Design review of a minibinder against an ATP-binding cassette domain

The starting design is a 66-residue minibinder that rests two helices against its target, an ATP-binding cassette domain-containing protein from Pseudomonadota. All structures and outcomes here are computed predictions, not measurements.

Target sequence: MINVQDLSFSYGNGELQRQVLKQVNLSIDAGEIVIMTGPSGSGKTTLLTIIGGLRQAEEGSVSVLNKQLVNSIEHIKVQIRQQIGYIFQQHNLLKSLTAVQNVSMALEMHSDLNERERLKRSAELLSAVGLSSRLHYKPDQLSGGQRQRVSIARALVGNPKIILADEPTASLDKQSGHDAVGILKKLARESGTTILLVTHDYRILDIADRIVELEDGIIKN

Starting design: MTPFEKLMIRIRNLIDYHFRFLSYLNEKLEDSKSKKTREEIKRKMVKYLKLLIKDITKSIEAYEKQ

Predicted starting complex, target first:
Amino acid sequence: MINVQDLSFSYGNGELQRQVLKQVNLSIDAGEIVIMTGPSGSGKTTLLTIIGGLRQAEEGSVSVLNKQLVNSIEHIKVQIRQQIGYIFQQHNLLKSLTAVQNVSMALEMHSDLNERERLKRSAELLSAVGLSSRLHYKPDQLSGGQRQRVSIARALVGNPKIILADEPTASLDKQSGHDAVGILKKLARESGTTILLVTHDYRILDIADRIVELEDGIIKN
Amino acid sequence: MTPFEKLMIRIRNLIDYHFRFLSYLNEKLEDSKSKKTREEIKRKMVKYLKLLIKDITKSIEAYEKQ
């Protein structure tokens, strides 16, 4: 579960300071699929990265899995990030690693798995996203849609409690985007995974249990 | 979005995503009492830092060619 109360956030210092989030309130239940919409520059990515423990917030309250992230020590963030899968608009796969190696890297934070078990799980997830014949391809050998499916597998392989997705279809054609999101939804539902997905792609809004709009750093609904 | 803005966002996303793994390894390093285990963790941290730097360098080079 995710609970955000009175969250404000600004970039920069002094005259260059720009407030991006303005007393945001958001609550997401376990197993809920929430889509956050809004125009480019509305603060969606900033909010997502604060919830994900990737950006430090100093005002308000952000509780994720019953742990406070605002002004938290790094140990708390390390614990939370192990329970979160991340999907980014511009995939951040390591170009030097194959698809299966990129997915397997996400399992390195799960101390009970040996290398053989990590590779096996990674191959299974890549097969589930339709890439069983591409396990040893590097990102430059994959289409944009295939790279995003690798990112989805990487996000899911650790059996996370939460998936955070930032514009997961923005760089994909209509069919590839729909297929990728459909795979994500199906696999996440099977595991009871909570999803927060930020997007302006109105073609995929039907997957959500609830839609929230963010505009100029303020939640409108 | 300008090409330079895309480069800045990619670099930030690469650092943000992979920092999680390095932060996890650093916590394991601080908790470890075995000299052999500590050396193994340090080696892994250095390896992944070098992979990250390589990918950032490739992103910069791709921008330069535009």

Helix 1 supplies most of the interface. Its Y17 lies against target Y86, F88, N92 and R154, and its F21 against target M105, E108 and M109. Farther along, binder S23, Y24 and E27 follow the target helix that carries E74, H75, V78 and Q82. From helix 2, K44 forms a salt bridge with target E108, while D55 and K58 meet the target loop around K95. Each step makes one replacement in the working design, meaning the best binder so far.

Step 1. In silico, L51N lowers affinity relative to the starting design. Binder L51, on helix 2, only grazes target loop residues L94, S96 and L97, yet with asparagine the binder cannot be placed reliably. A polar amide may suit this partly hydrophobic spot poorly, or may unsettle the binder's own packing. Leucine stays.

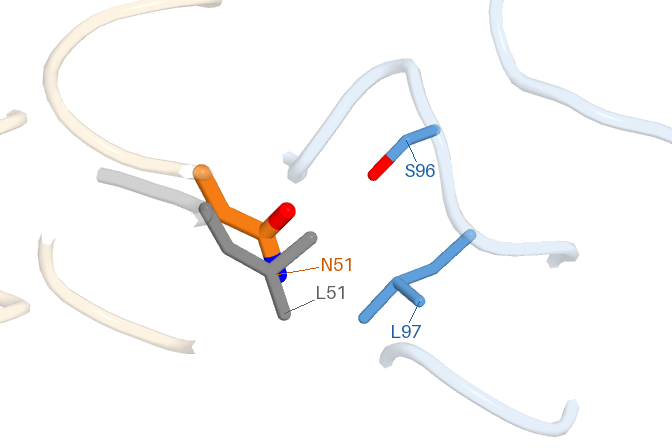
L51N beside target S96 and L97, with the old side chain gray, the new one orange and target residues blue. Only one of the repeated predictions is pictured each time, with dashes for its possible hydrogen bonds; the description keeps to bonds found in a majority of the models.

Step 2. The E27V variant is predicted to bind more tightly than the working design. Glutamate on helix 1 hydrogen-bonds to target H75 and rests against H75 and V78. Valine keeps the packing, while binder D31 takes up a hydrogen bond to H75 and binder R10 gains contact with target K95. A compact nonpolar group plausibly suits the surface by V78 better than a carboxylate. E27V is carried forward.

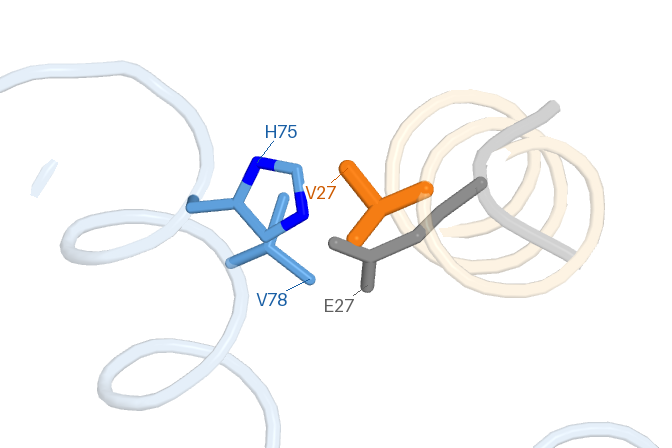
E27V with target H75 and V78.

Step 3. The binder bearing K44E falls far short of the working design in predicted binding. Binder K44, on helix 2, now makes only slight contact with target E108, and the glutamate variant has no dependable binding position. The likely cause is repulsion, since the replacement puts a negative charge near an acidic target residue. Lysine is kept.

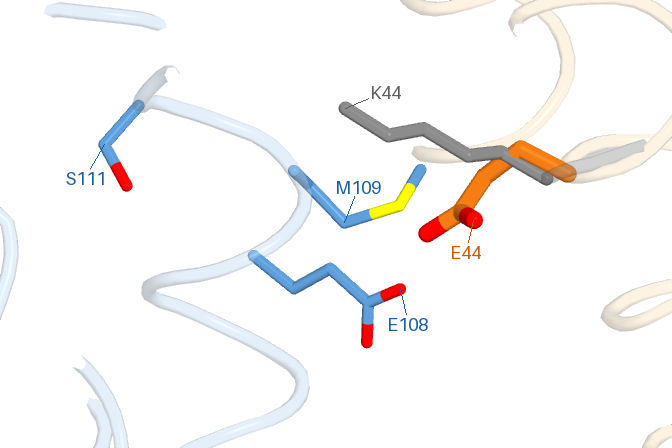
K44E laid onto the earlier design's pose, with target E108, M109 and S111.

Step 4. Should S23M be adopted, the target is expected to be held about equally tightly. On helix 1, serine's hydrogen bond to target E74 gives way to methionine packing against the same residue. Binder N13 settles against target F88 and N92, but binder Y17 and H18 lose their hydrogen bonds to target R154 and the N92 backbone, respectively. Gains and losses appear to cancel, and serine stays.

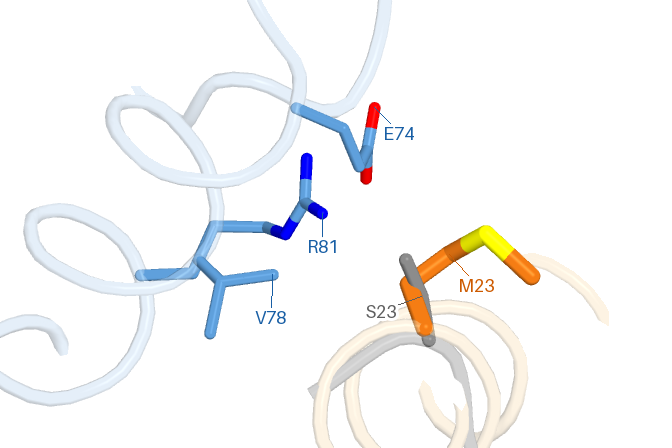
S23M with target E74, V78 and R81.

Step 5. Owing to L25V, the modelled complex weakens. Binder L25, on helix 1, has no consistent target contact, and valine merely brushes target M109. Elsewhere, binder S23 gains packing against target E74, but binder D31 loses its hydrogen bond to target H75 and binder K44 comes near the similarly charged target R118. Valine is shorter and less suited to helices, so the cost may arise indirectly through the binder's shape. Leucine is retained.

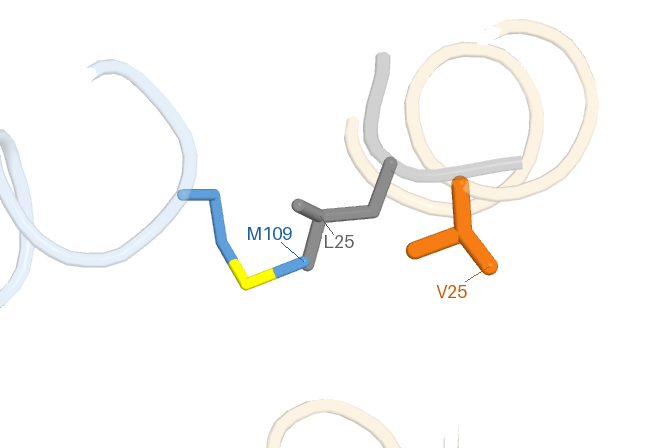
L25V with target M109.

Step 6. The computed affinity of the L22I variant is on par with the working design. Neither leucine nor isoleucine keeps up contact with the target from this helix 1 position. Exchanging hydrophobic side chains of equal size seems to leave the interface undisturbed, and the replacement is not taken up.

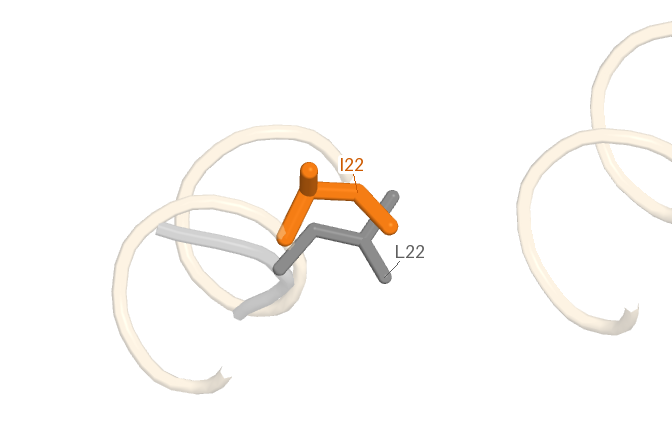
L22I, with no target residue near enough to be drawn.

Step 7. The D55L variant is predicted to bind far less tightly than the working design. Aspartate on helix 2 lies against target L94 and K95 and hydrogen-bonds to the K95 backbone. With leucine, no convincing bound arrangement emerges. Its side chain cannot make that bond, and probably also crowds a polar stretch of backbone with nonpolar bulk. The replacement is dropped.

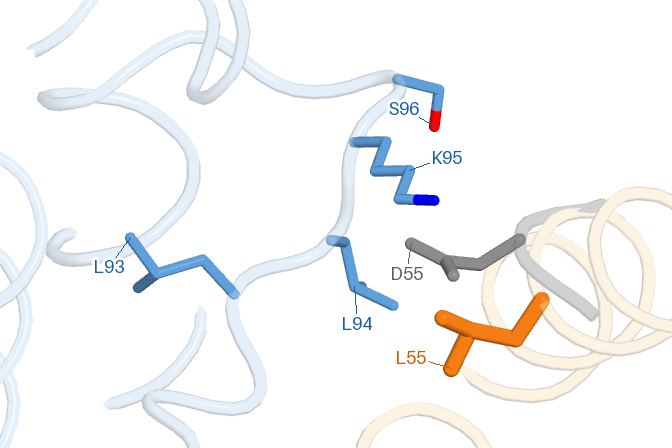
D55L laid onto the earlier design's pose, with target L93, L94, K95 and S96.

Step 8. The binder bearing N13Y performs like the working design in the predictions. Asparagine on helix 1 only skims target Q90 and N92. Tyrosine lies against target F88 and Q90 and hydrogen-bonds to D166, while its backbone bonds to N92. However, binder R10 and V27 lose their packing against target K95 and V78, respectively, and binder H18 loses its bond to the N92 backbone. Those losses may offset the local gains, and asparagine stays.

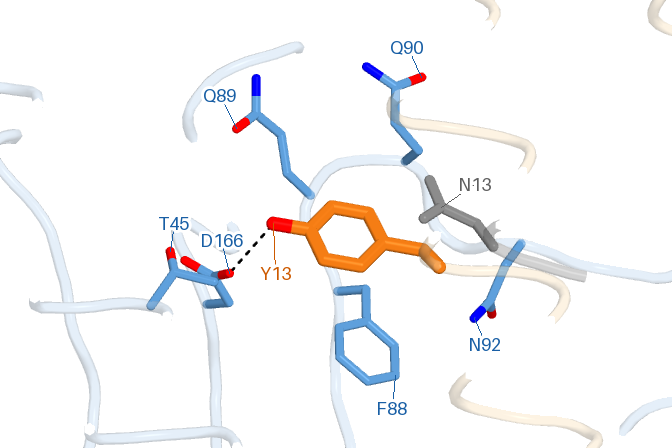
N13Y with target T45, F88, Q89, Q90, N92 and D166.

Step 9. With D55E, the target is expected to be held more tightly. Glutamate preserves aspartate's packing against target L94 and K95 and its bond to the K95 backbone, and adds hydrogen bonds to the backbone and side chain of target S96. The extra methylene apparently lets the carboxylate reach more of the loop. On helix 1, R10 leaves the positive target K95 and bonds to target N92, and binder N13 gains packing against F88 and N92 as binder L14 loses its contact with N92. D55E joins the working design.

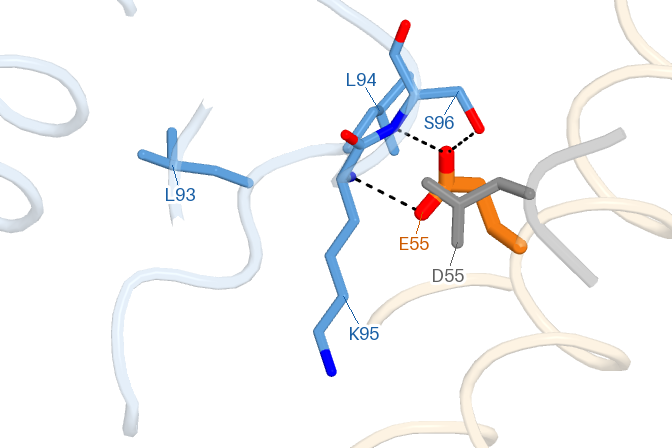
D55E with target L93, L94, K95 and S96.

Step 10. R20I strengthens the modelled complex. Arginine, midway along helix 1, touches target L54 and M109 and hydrogen-bonds to the backbones of R81 and I84. Isoleucine gives up those bonds and nestles among target L54, Y86 and M109, a largely hydrophobic patch that probably prefers an uncharged partner. Binder K47 also gains a salt bridge with target E108, while binder F21 loses contact with that residue. R20I is carried forward.

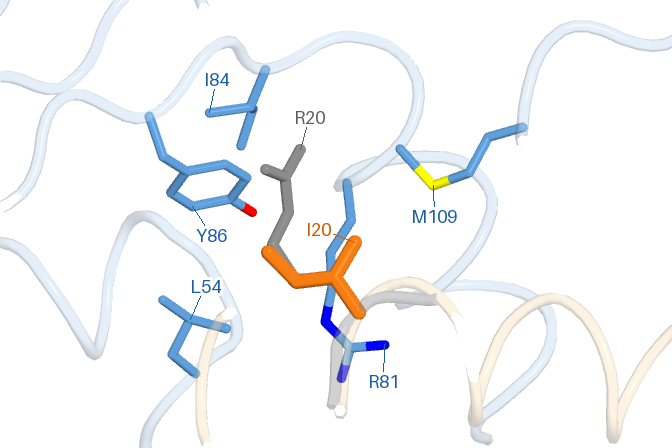
R20I with target L54, R81, I84, Y86 and M109.

Step 11. In silico, E30D leaves affinity about level with the working design. Glutamate, toward the end of helix 1, just reaches target H75, and the shorter aspartate makes no lasting contact. Neighboring binder D31 gains packing against H75. Position 30 appears too peripheral for this small change to matter, and glutamate remains.

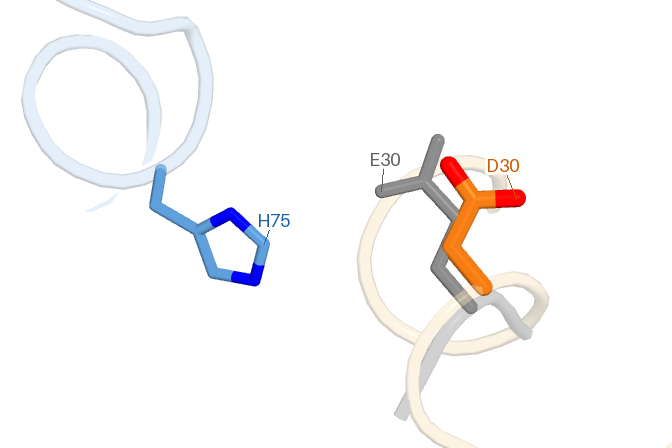
E30D with target H75.

Step 12. The Y24F variant is predicted to bind about as tightly as the working design. Both rings extend from helix 1 onto target V78, Q82 and M109. Phenylalanine lacks tyrosine's hydrogen bond to the M109 backbone, and binder K6 picks up contact with target Q90. This suggests that the hydroxyl is dispensable, although tyrosine stays in place.

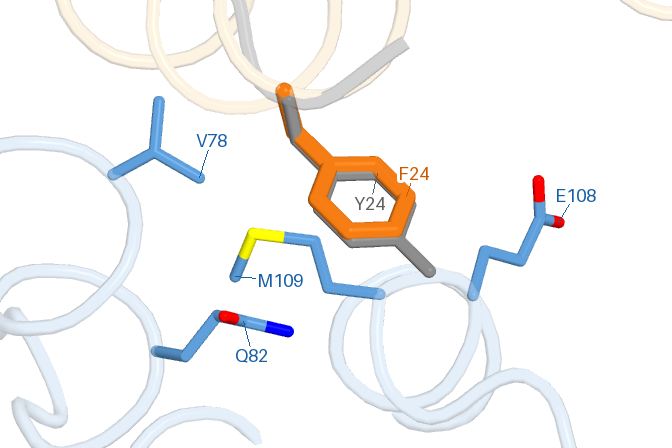
Y24F with target V78, Q82, E108 and M109.

Step 13. The binder bearing Y24R greatly underperforms the working design in predicted binding. Arginine hydrogen-bonds to target Q82 and H110 and still lies against Q82, but gives up the ring's contacts with V78 and M109. The binder shifts on the target: its L14 and Y17 gain contacts, while its R10 loses a bond to the target L93 backbone and its N13 loses packing against F88 and a bond to N92. New polar bonds seem a poor substitute for the ring's hydrophobic packing. Tyrosine is kept.

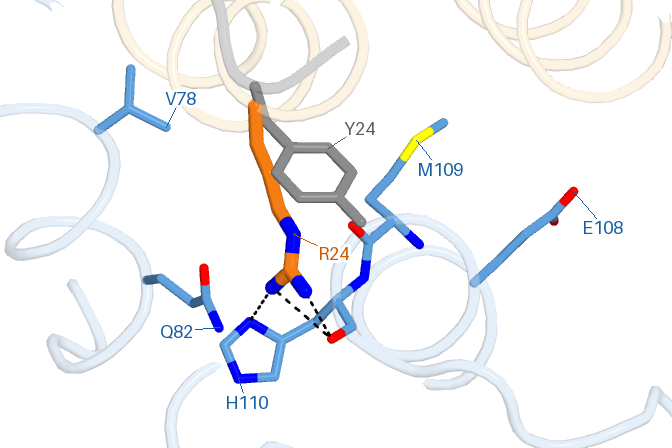
Y24R with target V78, Q82, E108, M109 and H110.

Step 14. With K58I in place, the target is expected to be held more tightly. Lysine on helix 2 rests against target S96, whereas isoleucine lies against target K95. Isoleucine may cover the hydrocarbon part of K95 without bringing another positive charge near it. On helix 1, D16 also gains a salt bridge with target R55. K58I enters the working design.

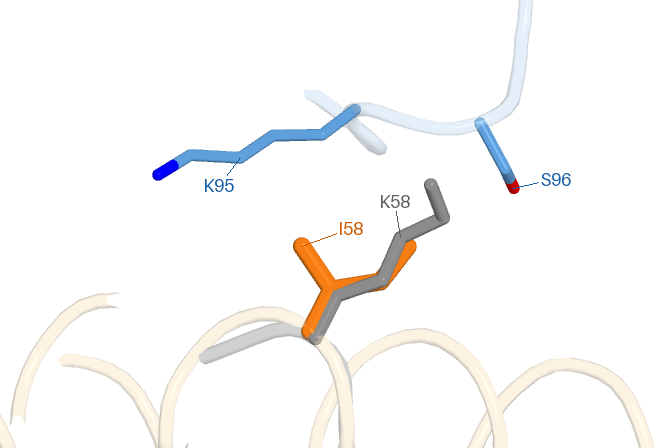
K58I with target K95 and S96.

Step 15. Owing to E55G, the computed complex weakens. Glycine keeps neither glutamate's packing against target L94 nor its hydrogen bonds to K95 and S96. Binder R10, K47 and L51 also lose interactions with target N92, E108 and L94, respectively, although binder D16 and H18 gain packing. Taken with D55L and D55E, this points to the carboxylate as an anchor on the loop; glycine may also loosen helix 2. Glutamate stays.

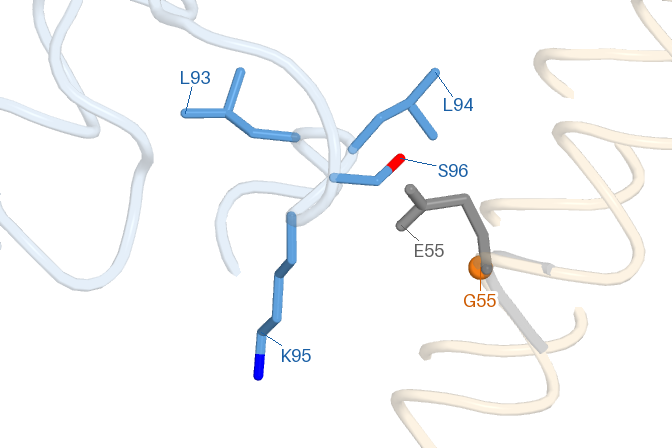
E55G with target L93, L94, K95 and S96.

Step 16. The R12D variant's computed affinity roughly matches that of the working design. Arginine on helix 1 sits near the positive target R55, while aspartate has no regular target contact. The like-charge pairing disappears, but so does the salt bridge from binder D16 to R55, and the effects may balance. Arginine is retained.

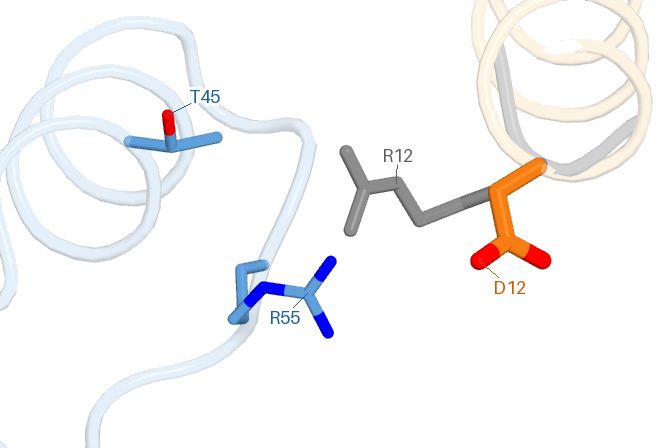
R12D with target T45 and R55.

Step 17. The F19Q variant is predicted to bind about as tightly as the working design. Phenylalanine on helix 1 leans on target R81, whereas glutamine finds no steady partner, and binder D16 loses its salt bridge with target R55. The contacts do not explain why these losses cost so little. The working design is unchanged.

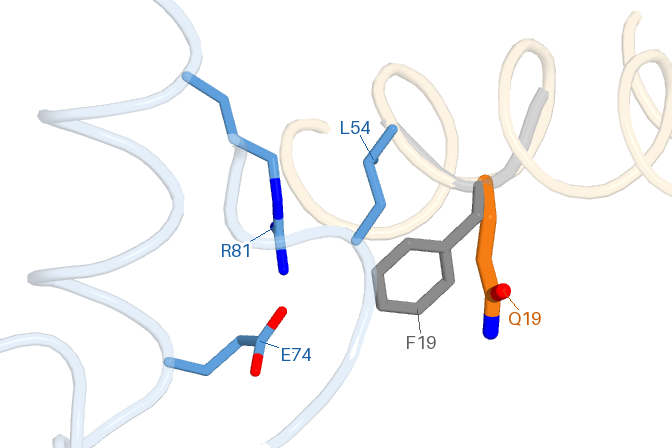
F19Q with target L54, E74 and R81.

The best design of the series carries R20I, E27V, D55E and K58I. It ranks far above the start in predicted binding, and its interface is modelled with confidence.

Final design: MTPFEKLMIRIRNLIDYHFIFLSYLNVKLEDSKSKKTREEIKRKMVKYLKLLIKEITISIEAYEKQ

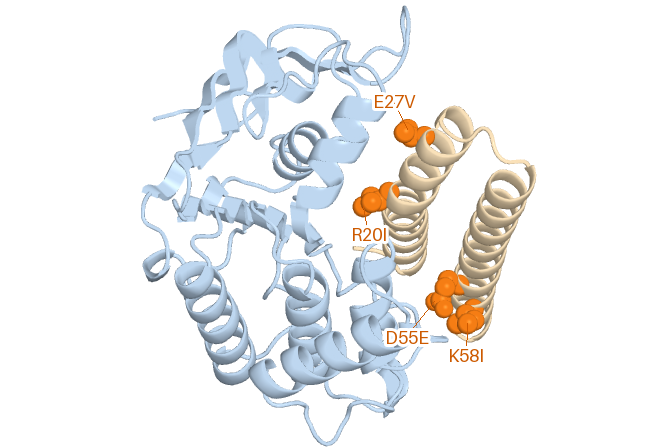
The whole final complex, with the target pale blue, the binder pale orange and the side chains that differ from the start as orange spheres.

Along helix 1, the predictions favor hydrophobic side chains: isoleucine at binder position 20 against target L54, Y86 and M109, an aromatic ring at 24 against V78, Q82 and M109, and valine at 27 against H75 and V78. Each ranks above the charged residue tried in its place, even though that residue makes hydrogen bonds. Binder Y17 and F21 extend this face over target F88 and M105, though neither is varied here.

On helix 2, the predictions favor a carboxylate at position 55 to hydrogen-bond with the target loop at K95 and S96, with glutamate ahead of aspartate. Beside it they prefer nonpolar residues, leucine at 51 and isoleucine at 58. The replacements tried at binder positions 12, 13, 19, 22, 23 and 30 make little difference. The largest predicted penalties, and so the main things to avoid, are a negative charge at 44 near target E108, leucine at 55 and arginine at 24. Asparagine at 51, valine at 25 and glycine at 55 are also disfavored.